The target was cytokinin riboside 5'-monophosphate phosphoribohydrolase from Mesangiospermae, possibly a single domain of it.

Target sequence: MHQRKAEMARHSDAFIALPGGYGTLEELLEVITWAQLGIHNKPVGLLNVDGYYNSLLAFIDKAVEDGFIQPYQRHIFVSAPNAKDLVQKLEVI

Starting nanobody (VHH), numbered sequentially along the chain: QLQLVESGGGLVQAGGSMRLSCAASRNIADYHTGWHRQAPGKQRELVAKIFRDYTNYADSVKGRFTISRDNTKNTVYLQMNSLKVEDTAVYYCAALDKRYNELYWGQGTQVTVSS

The two are predicted to dock like this:
Amino acid sequence: MHQRKAEMARHSDAFIALPGGYGTLEELLEVITWAQLGIHNKPVGLLNVDGYYNSLLAFIDKAVEDGFIQPYQRHIFVSAPNAKDLVQKLEVI
Amino acid sequence: QLQLVESGGGLVQAGGSMRLSCAASRNIADYHTGWHRQAPGKQRELVAKIFRDYTNYADSVKGRFTISRDNTKNTVYLQMNSLKVEDTAVYYCAALDKRYNELYWGQGTQVTVSS
């Protein structure tokens, strides 16, 4: 059983959302909101294995286009299809 | 596509100084940029990064290396002082545009510090 369930990997350097269900999405959106409010400055990453999060990303992009999410809120997180690529992006932030 | 070209590497004696340049093919003012290095047999590691007025350094180079950026020349610099043999590596420039979730790397420049 395992689920990985530390759906969000927390580290002193970054927050990373792993593939997961509603709990993962809740935590991801919470840390994005905290970053928007200035509560933390840590990079936020979304691990998009096998396109798992493609529909979420498309929804967020639509929300930006329609004005419900400001562009800087969209830029709070980065994504990558594997851990190596994601870590490389997070390190530069 | 963003192109990054590093220059300024070469051979230098320990205790010496060297300045690396990374020329970008277009404006990078909104990019997170930085320098990484990879010594033989080691993993690539972050050396320094810069975004606007914010900089950060690896502990091993704090006080010796300075990253800077000239947005009018689309160039990122790494000033390396008090060089040690342990600083020998290929140095890579990196740039991330969070607006498009795109990470770019240069081809690298060799820095060799001799004793």

All structures and effects on binding described here came from computation rather than experiment.

In the first step, the Arg99Pro variant was predicted to bind the target far more weakly than the starting design. Arg99, in the binder's CDR3 loop, had rested against target His75, whereas the proline variant could not be placed reliably on the target. Proline restricts the backbone and removes its amide hydrogen, so the mutation may have distorted the loop. The starting design remained the current lead.

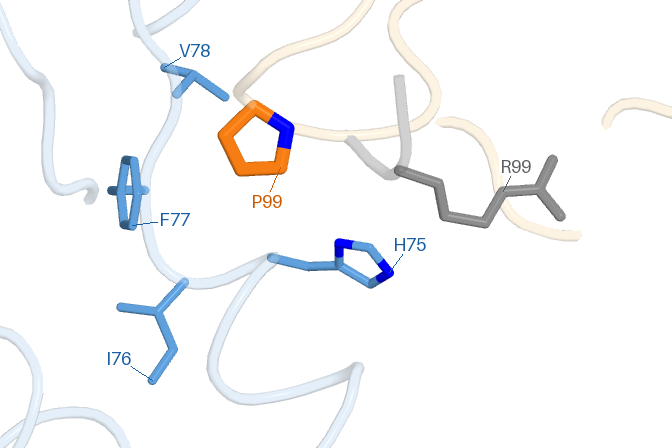
Arg99Pro is overlaid on the earlier design's pose, with the old side chain in gray, the new one in orange, and target His75, Ile76, Phe77 and Val78 in blue. Here and below, any dashes link polar atoms that lie close in one sampled model; a bond that most other predictions lack is treated as absent in the text.

The Tyr54Ser variant, modelled in complex with the target, appeared to be a stronger binder than the current lead. Neither tyrosine nor serine at this CDR2 position made steady contact with the target, so the contacts did not explain the gain. A small polar side chain may simply have suited the loop better than an aromatic ring. The mutation was carried forward.

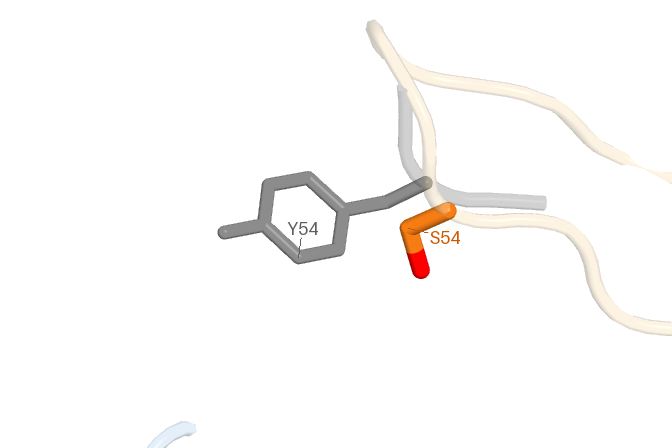
Tyr54Ser is shown in close-up, with no target residue near enough to be drawn.

Asn101Glu amounted to a large downgrade in predicted binding. In the current lead, CDR3 residue Asn101 lay against target Val78 and Ser79 and formed hydrogen bonds with Ser79, including its backbone, and with Lys89. The variant had no dependable binding pose. Glutamate is longer, carries a negative charge and lacks the donor group of an amide, any of which could have upset this network. Asn101 was retained.

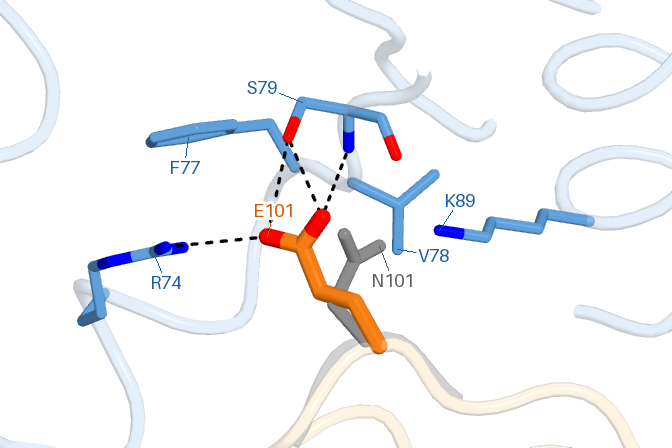
Asn101Glu is shown with target Arg74, Phe77, Val78, Ser79 and Lys89.

Against the target, the Tyr31Leu variant was computed to perform better than the current lead. Position 31 lay in CDR1, next to binder His32, which contacted target Val92 and Ile93, but neither tyrosine nor leucine engaged the target consistently. The benefit was therefore presumably indirect, perhaps arising from the shape of the loop. Tyr31Leu+Tyr54Ser became the current lead.

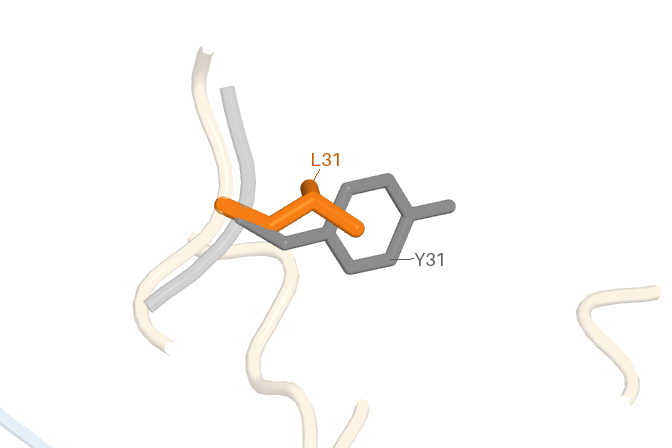
Tyr31Leu is shown without target residues, none being close enough to include.

When Lys98Gln was introduced into the binder, predicted binding weakened sharply. Lys98 in CDR3 had donated hydrogen bonds to the backbone of target His75 and Ile76 while lying against His75, Val78 and Ile93. No reliable complex emerged with glutamine. Although it can also donate hydrogen bonds, glutamine is shorter and uncharged, and probably could not replace an ammonium group held against backbone carbonyls. The mutation was discarded.

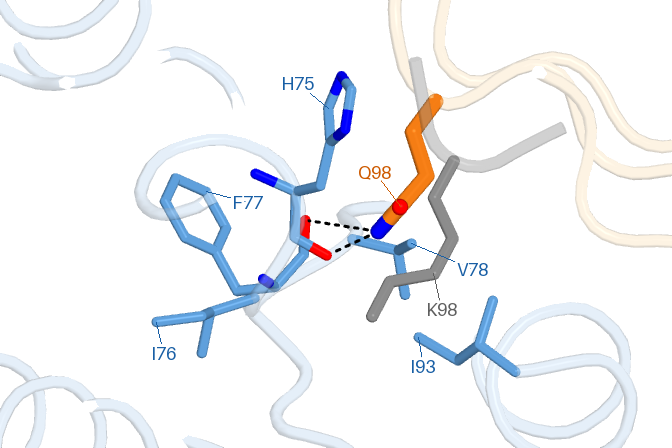
Lys98Gln is shown with target His75, Ile76, Phe77, Val78 and Ile93.

With Lys98Gly, the binder ranked far below the current lead in predicted binding. Glycine removed both the charged tip that had reached the target backbone and the hydrocarbon stem suited to target Val78 and Ile93, and the variant's placement was uncertain. Added flexibility in CDR3 may have compounded the loss of the side chain. Lys98 was kept.

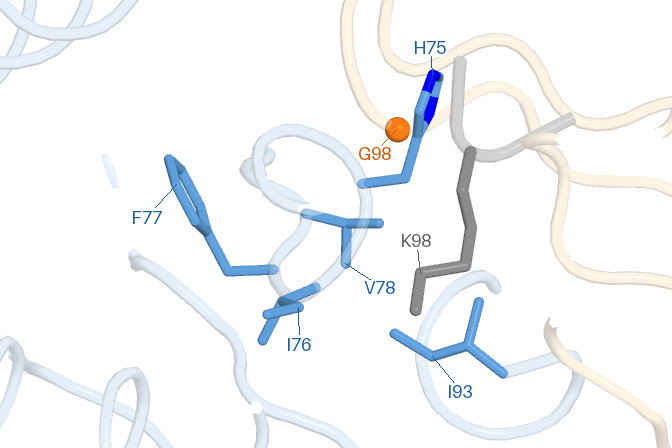
Lys98Gly is shown beside target His75, Ile76, Phe77, Val78 and Ile93.

In the Leu103Trp variant, the computed association with the target was much weaker than in the current lead. Leu103, near the end of CDR3, had nestled against Gln88 and Lys89 on a target helix, polar residues whose methylene groups can still offer a nonpolar surface. The tryptophan variant found no well-defined pose, suggesting that the indole ring was too bulky for this site. Leucine stayed in place.

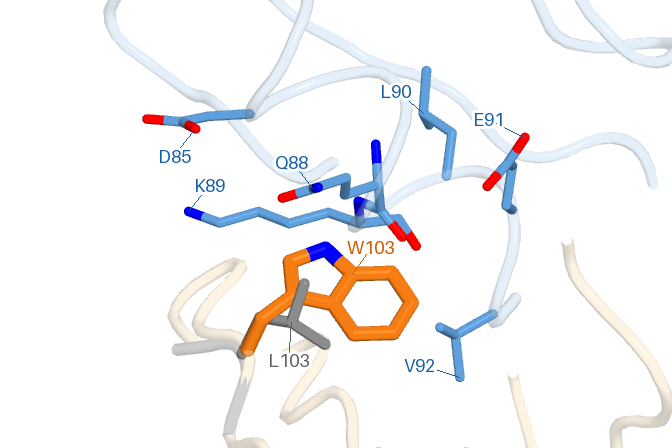
Leu103Trp is overlaid on the earlier design's pose, with target Asp85, Gln88, Lys89, Leu90, Glu91 and Val92.

Modelled with the target, the Tyr100Lys variant seemed a stronger binder than the current lead. This CDR3 position lay between the contacting binder residues Arg99 and Asn101, yet it made no persistent contact of its own before or after the mutation. The contacts thus left the gain unexplained, although lysine may have been better suited to facing solvent. Tyr31Leu+Tyr54Ser+Tyr100Lys became the current lead.

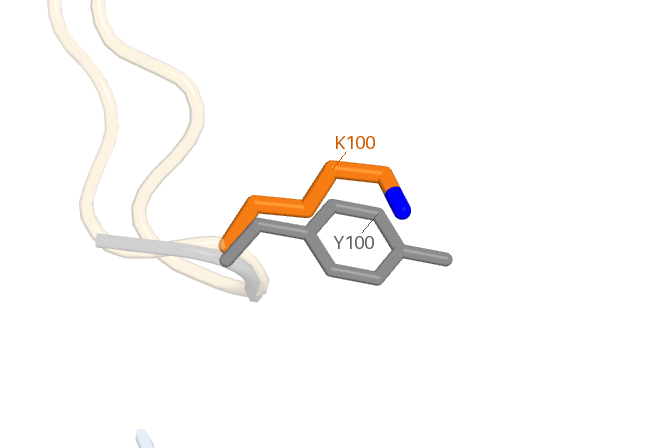
Tyr100Lys is shown in close-up, with no target residue within drawing distance.

Asn101Gln represented a severe downgrade to modelled binding. Binder Asn101 had been hydrogen-bonded to the side chain and backbone of target Ser79, and its own backbone had also engaged target Lys89. Glutamine preserved the amide and added only a methylene group, yet the variant could not be positioned with confidence. The network therefore appeared to depend on the reach of the side chain as well as its chemistry. The current lead was unchanged.

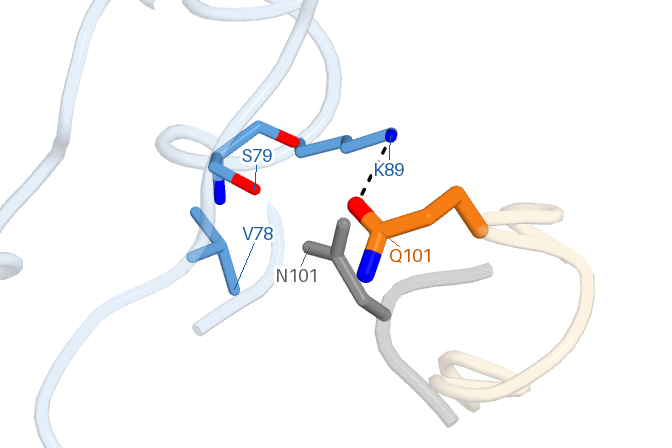
Asn101Gln is shown with target Val78, Ser79 and Lys89.

Arg99Pro, now made in the triple mutant, was predicted to perform far worse against the target than the current lead. In this step a pose was obtained, and Pro99 leaned on target His75 as arginine had done. Because that contact survived, it did not account for the decline. A constraint imposed by proline on the CDR3 backbone remained a plausible cause, and the mutation was again dropped.

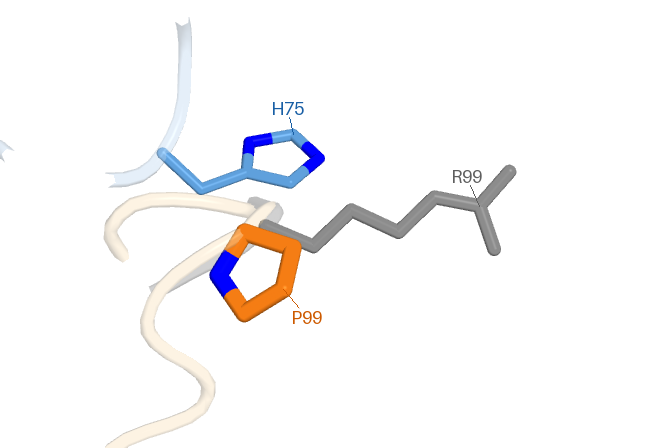
Arg99Pro is shown next to target His75.

When Arg99Thr was introduced instead, computed binding stayed about the same. Threonine maintained the contact with target His75 despite being much shorter than arginine and uncharged. This suggested that binder position 99 did not require a guanidinium group, and it supported the view that the proline penalty arose in the backbone. With no clear advantage to threonine, Arg99 was retained.

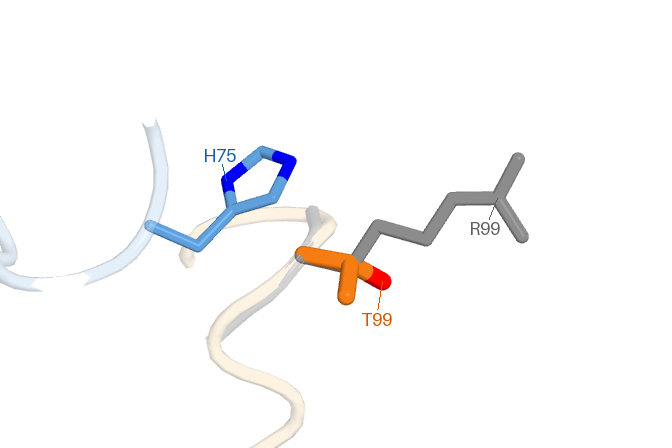
Arg99Thr is shown next to target His75.

With Thr33Trp, the binder ranked alongside the current lead in predicted binding. Thr33 in CDR1 had only grazed target Val92, and tryptophan made no lasting contact with the target. Elsewhere, binder His36 gained a hydrogen bond to target Glu91, and binder Leu46 came to rest against the same residue. These additions brought no net benefit, illustrating that new contacts need not improve a design. The mutation was not carried forward.

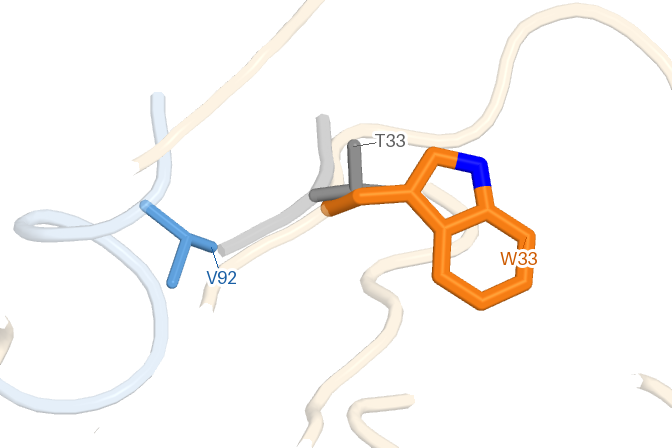
Thr33Trp is shown with target Val92.

In the Lys98Tyr variant, the modelled hold on the target was far weaker than in the current lead. Tyrosine lay against target Arg74 and His75, but it lost lysine's hydrogen bonds to the backbone of His75 and Ile76, along with its contacts with Val78 and Ile93. Binder Phe51 newly touched target His75 and binder Leu96 reached target Val78, while binder Arg99 lost contact with His75. The rearranged packing apparently could not compensate for the missing polar anchor, and lysine was kept.

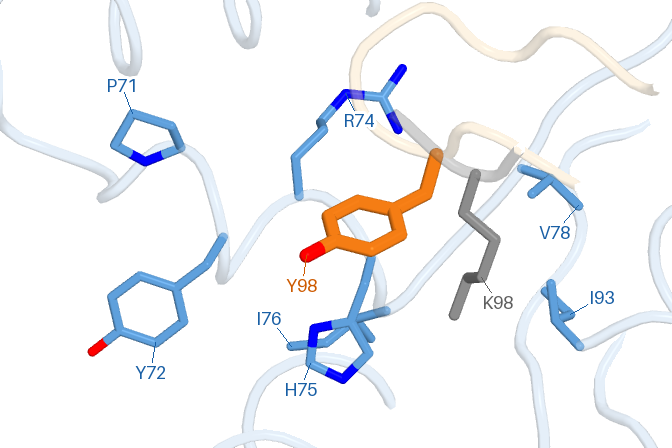
Lys98Tyr is shown with target Pro71, Tyr72, Arg74, His75, Ile76, Val78 and Ile93.

The Gly34Met variant, modelled with the target, appeared to be a much weaker binder than the current lead. Gly34, at the end of CDR1, had been in only marginal contact with target Val92, and no trustworthy pose was found once methionine replaced it. The absence of a side chain may have left room for the target to approach, or for neighbouring binder residues to pack. The mutation was rejected.

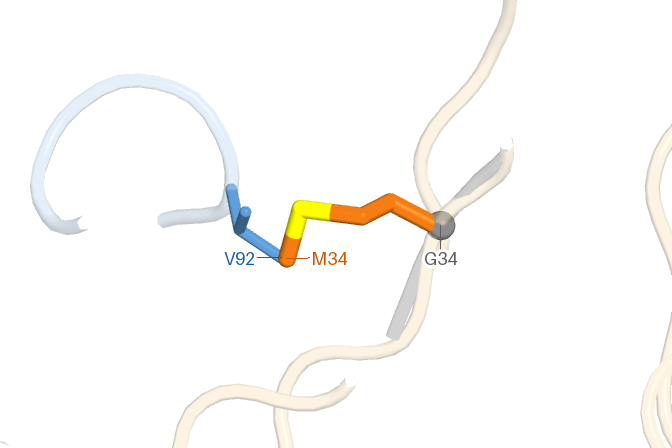
Gly34Met is overlaid on the earlier design's pose, with target Val92.

Asn101Tyr was a major downgrade to expected binding. The compact amide that had linked CDR3 to target Ser79 and Lys89 gave way to a large aromatic ring, and the variant had no reliable placement. The tyrosine hydroxyl can form hydrogen bonds, but much farther from the backbone. As with glutamate and glutamine, the side chain probably overshot a site fitted to asparagine, which was retained.

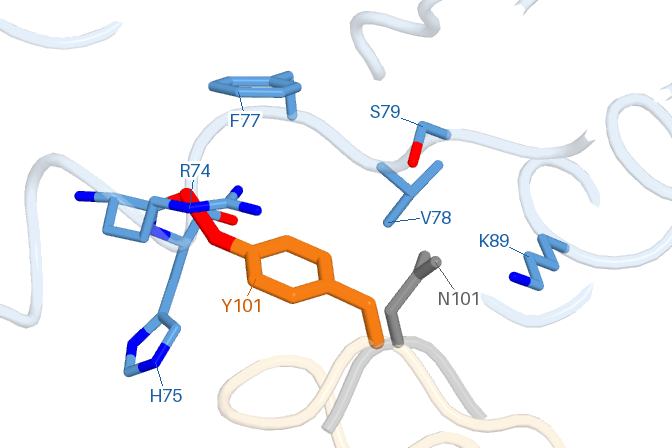
Asn101Tyr is shown with target Arg74, His75, Phe77, Val78, Ser79 and Lys89.

Against the target, the Lys98Thr variant was computed to fare far worse than the current lead. Threonine touched target His75 and Val78, but it neither reached Ile93 nor formed hydrogen bonds to the backbone of His75 and Ile76. Binder Lys49 gained a hydrogen bond to the backbone of target Ile93, which did not rescue the variant. Packing alone again seemed insufficient at position 98, and the current lead stood.

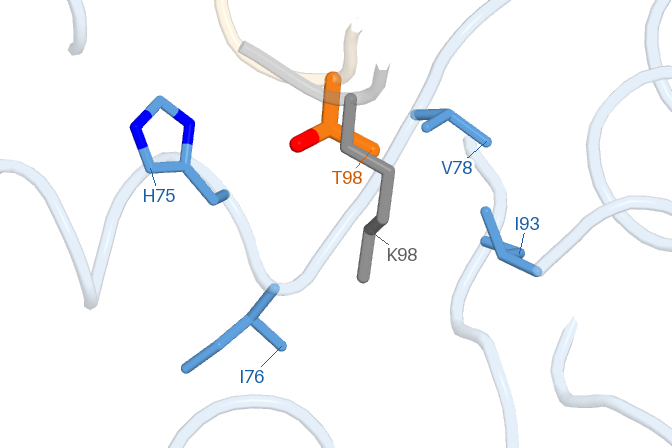
Lys98Thr is shown with target His75, Ile76, Val78 and Ile93.

When Gly34Arg was introduced into the binder, predicted binding fell steeply. Glycine had just brushed target Val92, whereas the arginine variant yielded no credible complex. Arginine could in principle have paired with nearby target Glu91, but there was no sign of such a benefit. Since neutral methionine and charged arginine both fared badly, side-chain bulk was the likeliest shared cause. Gly34 was kept.

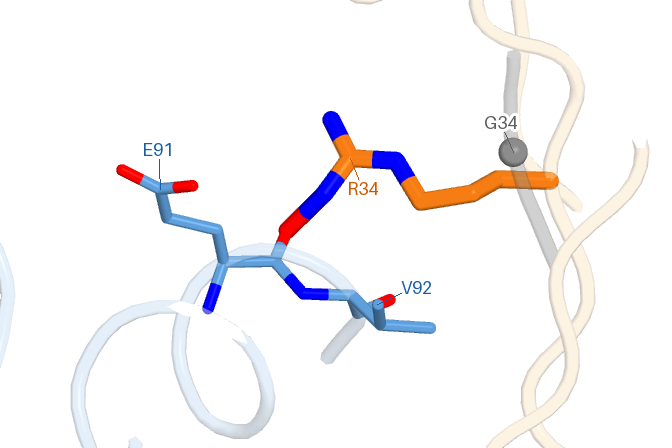
Gly34Arg is shown with target Glu91 and Val92.

The best design overall was Tyr31Leu+Tyr54Ser+Tyr100Lys, which had a confidently modelled interface and was predicted to bind far better than the starting nanobody.

Final sequence: QLQLVESGGGLVQAGGSMRLSCAASRNIADLHTGWHRQAPGKQRELVAKIFRDSTNYADSVKGRFTISRDNTKNTVYLQMNSLKVEDTAVYYCAALDKRKNELYWGQGTQVTVSS

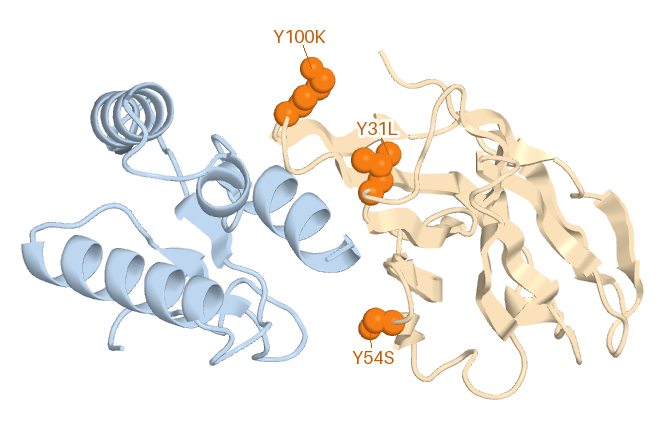
The final complex is shown with the target in pale blue, the binder in pale orange, and the side chains from Tyr31Leu+Tyr54Ser+Tyr100Lys as orange spheres.

Taken together, the predictions favored a binder anchored through Lys98 and Asn101 in CDR3. Position 98 called for a long, positively charged side chain able to reach the backbone of target His75 and Ile76 while lying along Val78 and Ile93. Position 101 called for the short amide of asparagine, matched to target Ser79 and Lys89. Binder Leu103 supplied moderately sized aliphatic packing against target Gln88 and Lys89. Binder His32, Lys49 and Leu96, which were not varied, gathered around target Ile93 and its neighbours, with Lys49 hydrogen-bonded to the backbone of target Glu91.

The predictions tolerated arginine or threonine at binder position 99 but disfavored proline there, as well as large side chains at 34, tryptophan at 103, and every tested replacement of Lys98 or Asn101. They favored leaving these interface residues intact and replacing the tyrosines that made no steady target contact, with leucine at 31, serine at 54 and lysine at 100.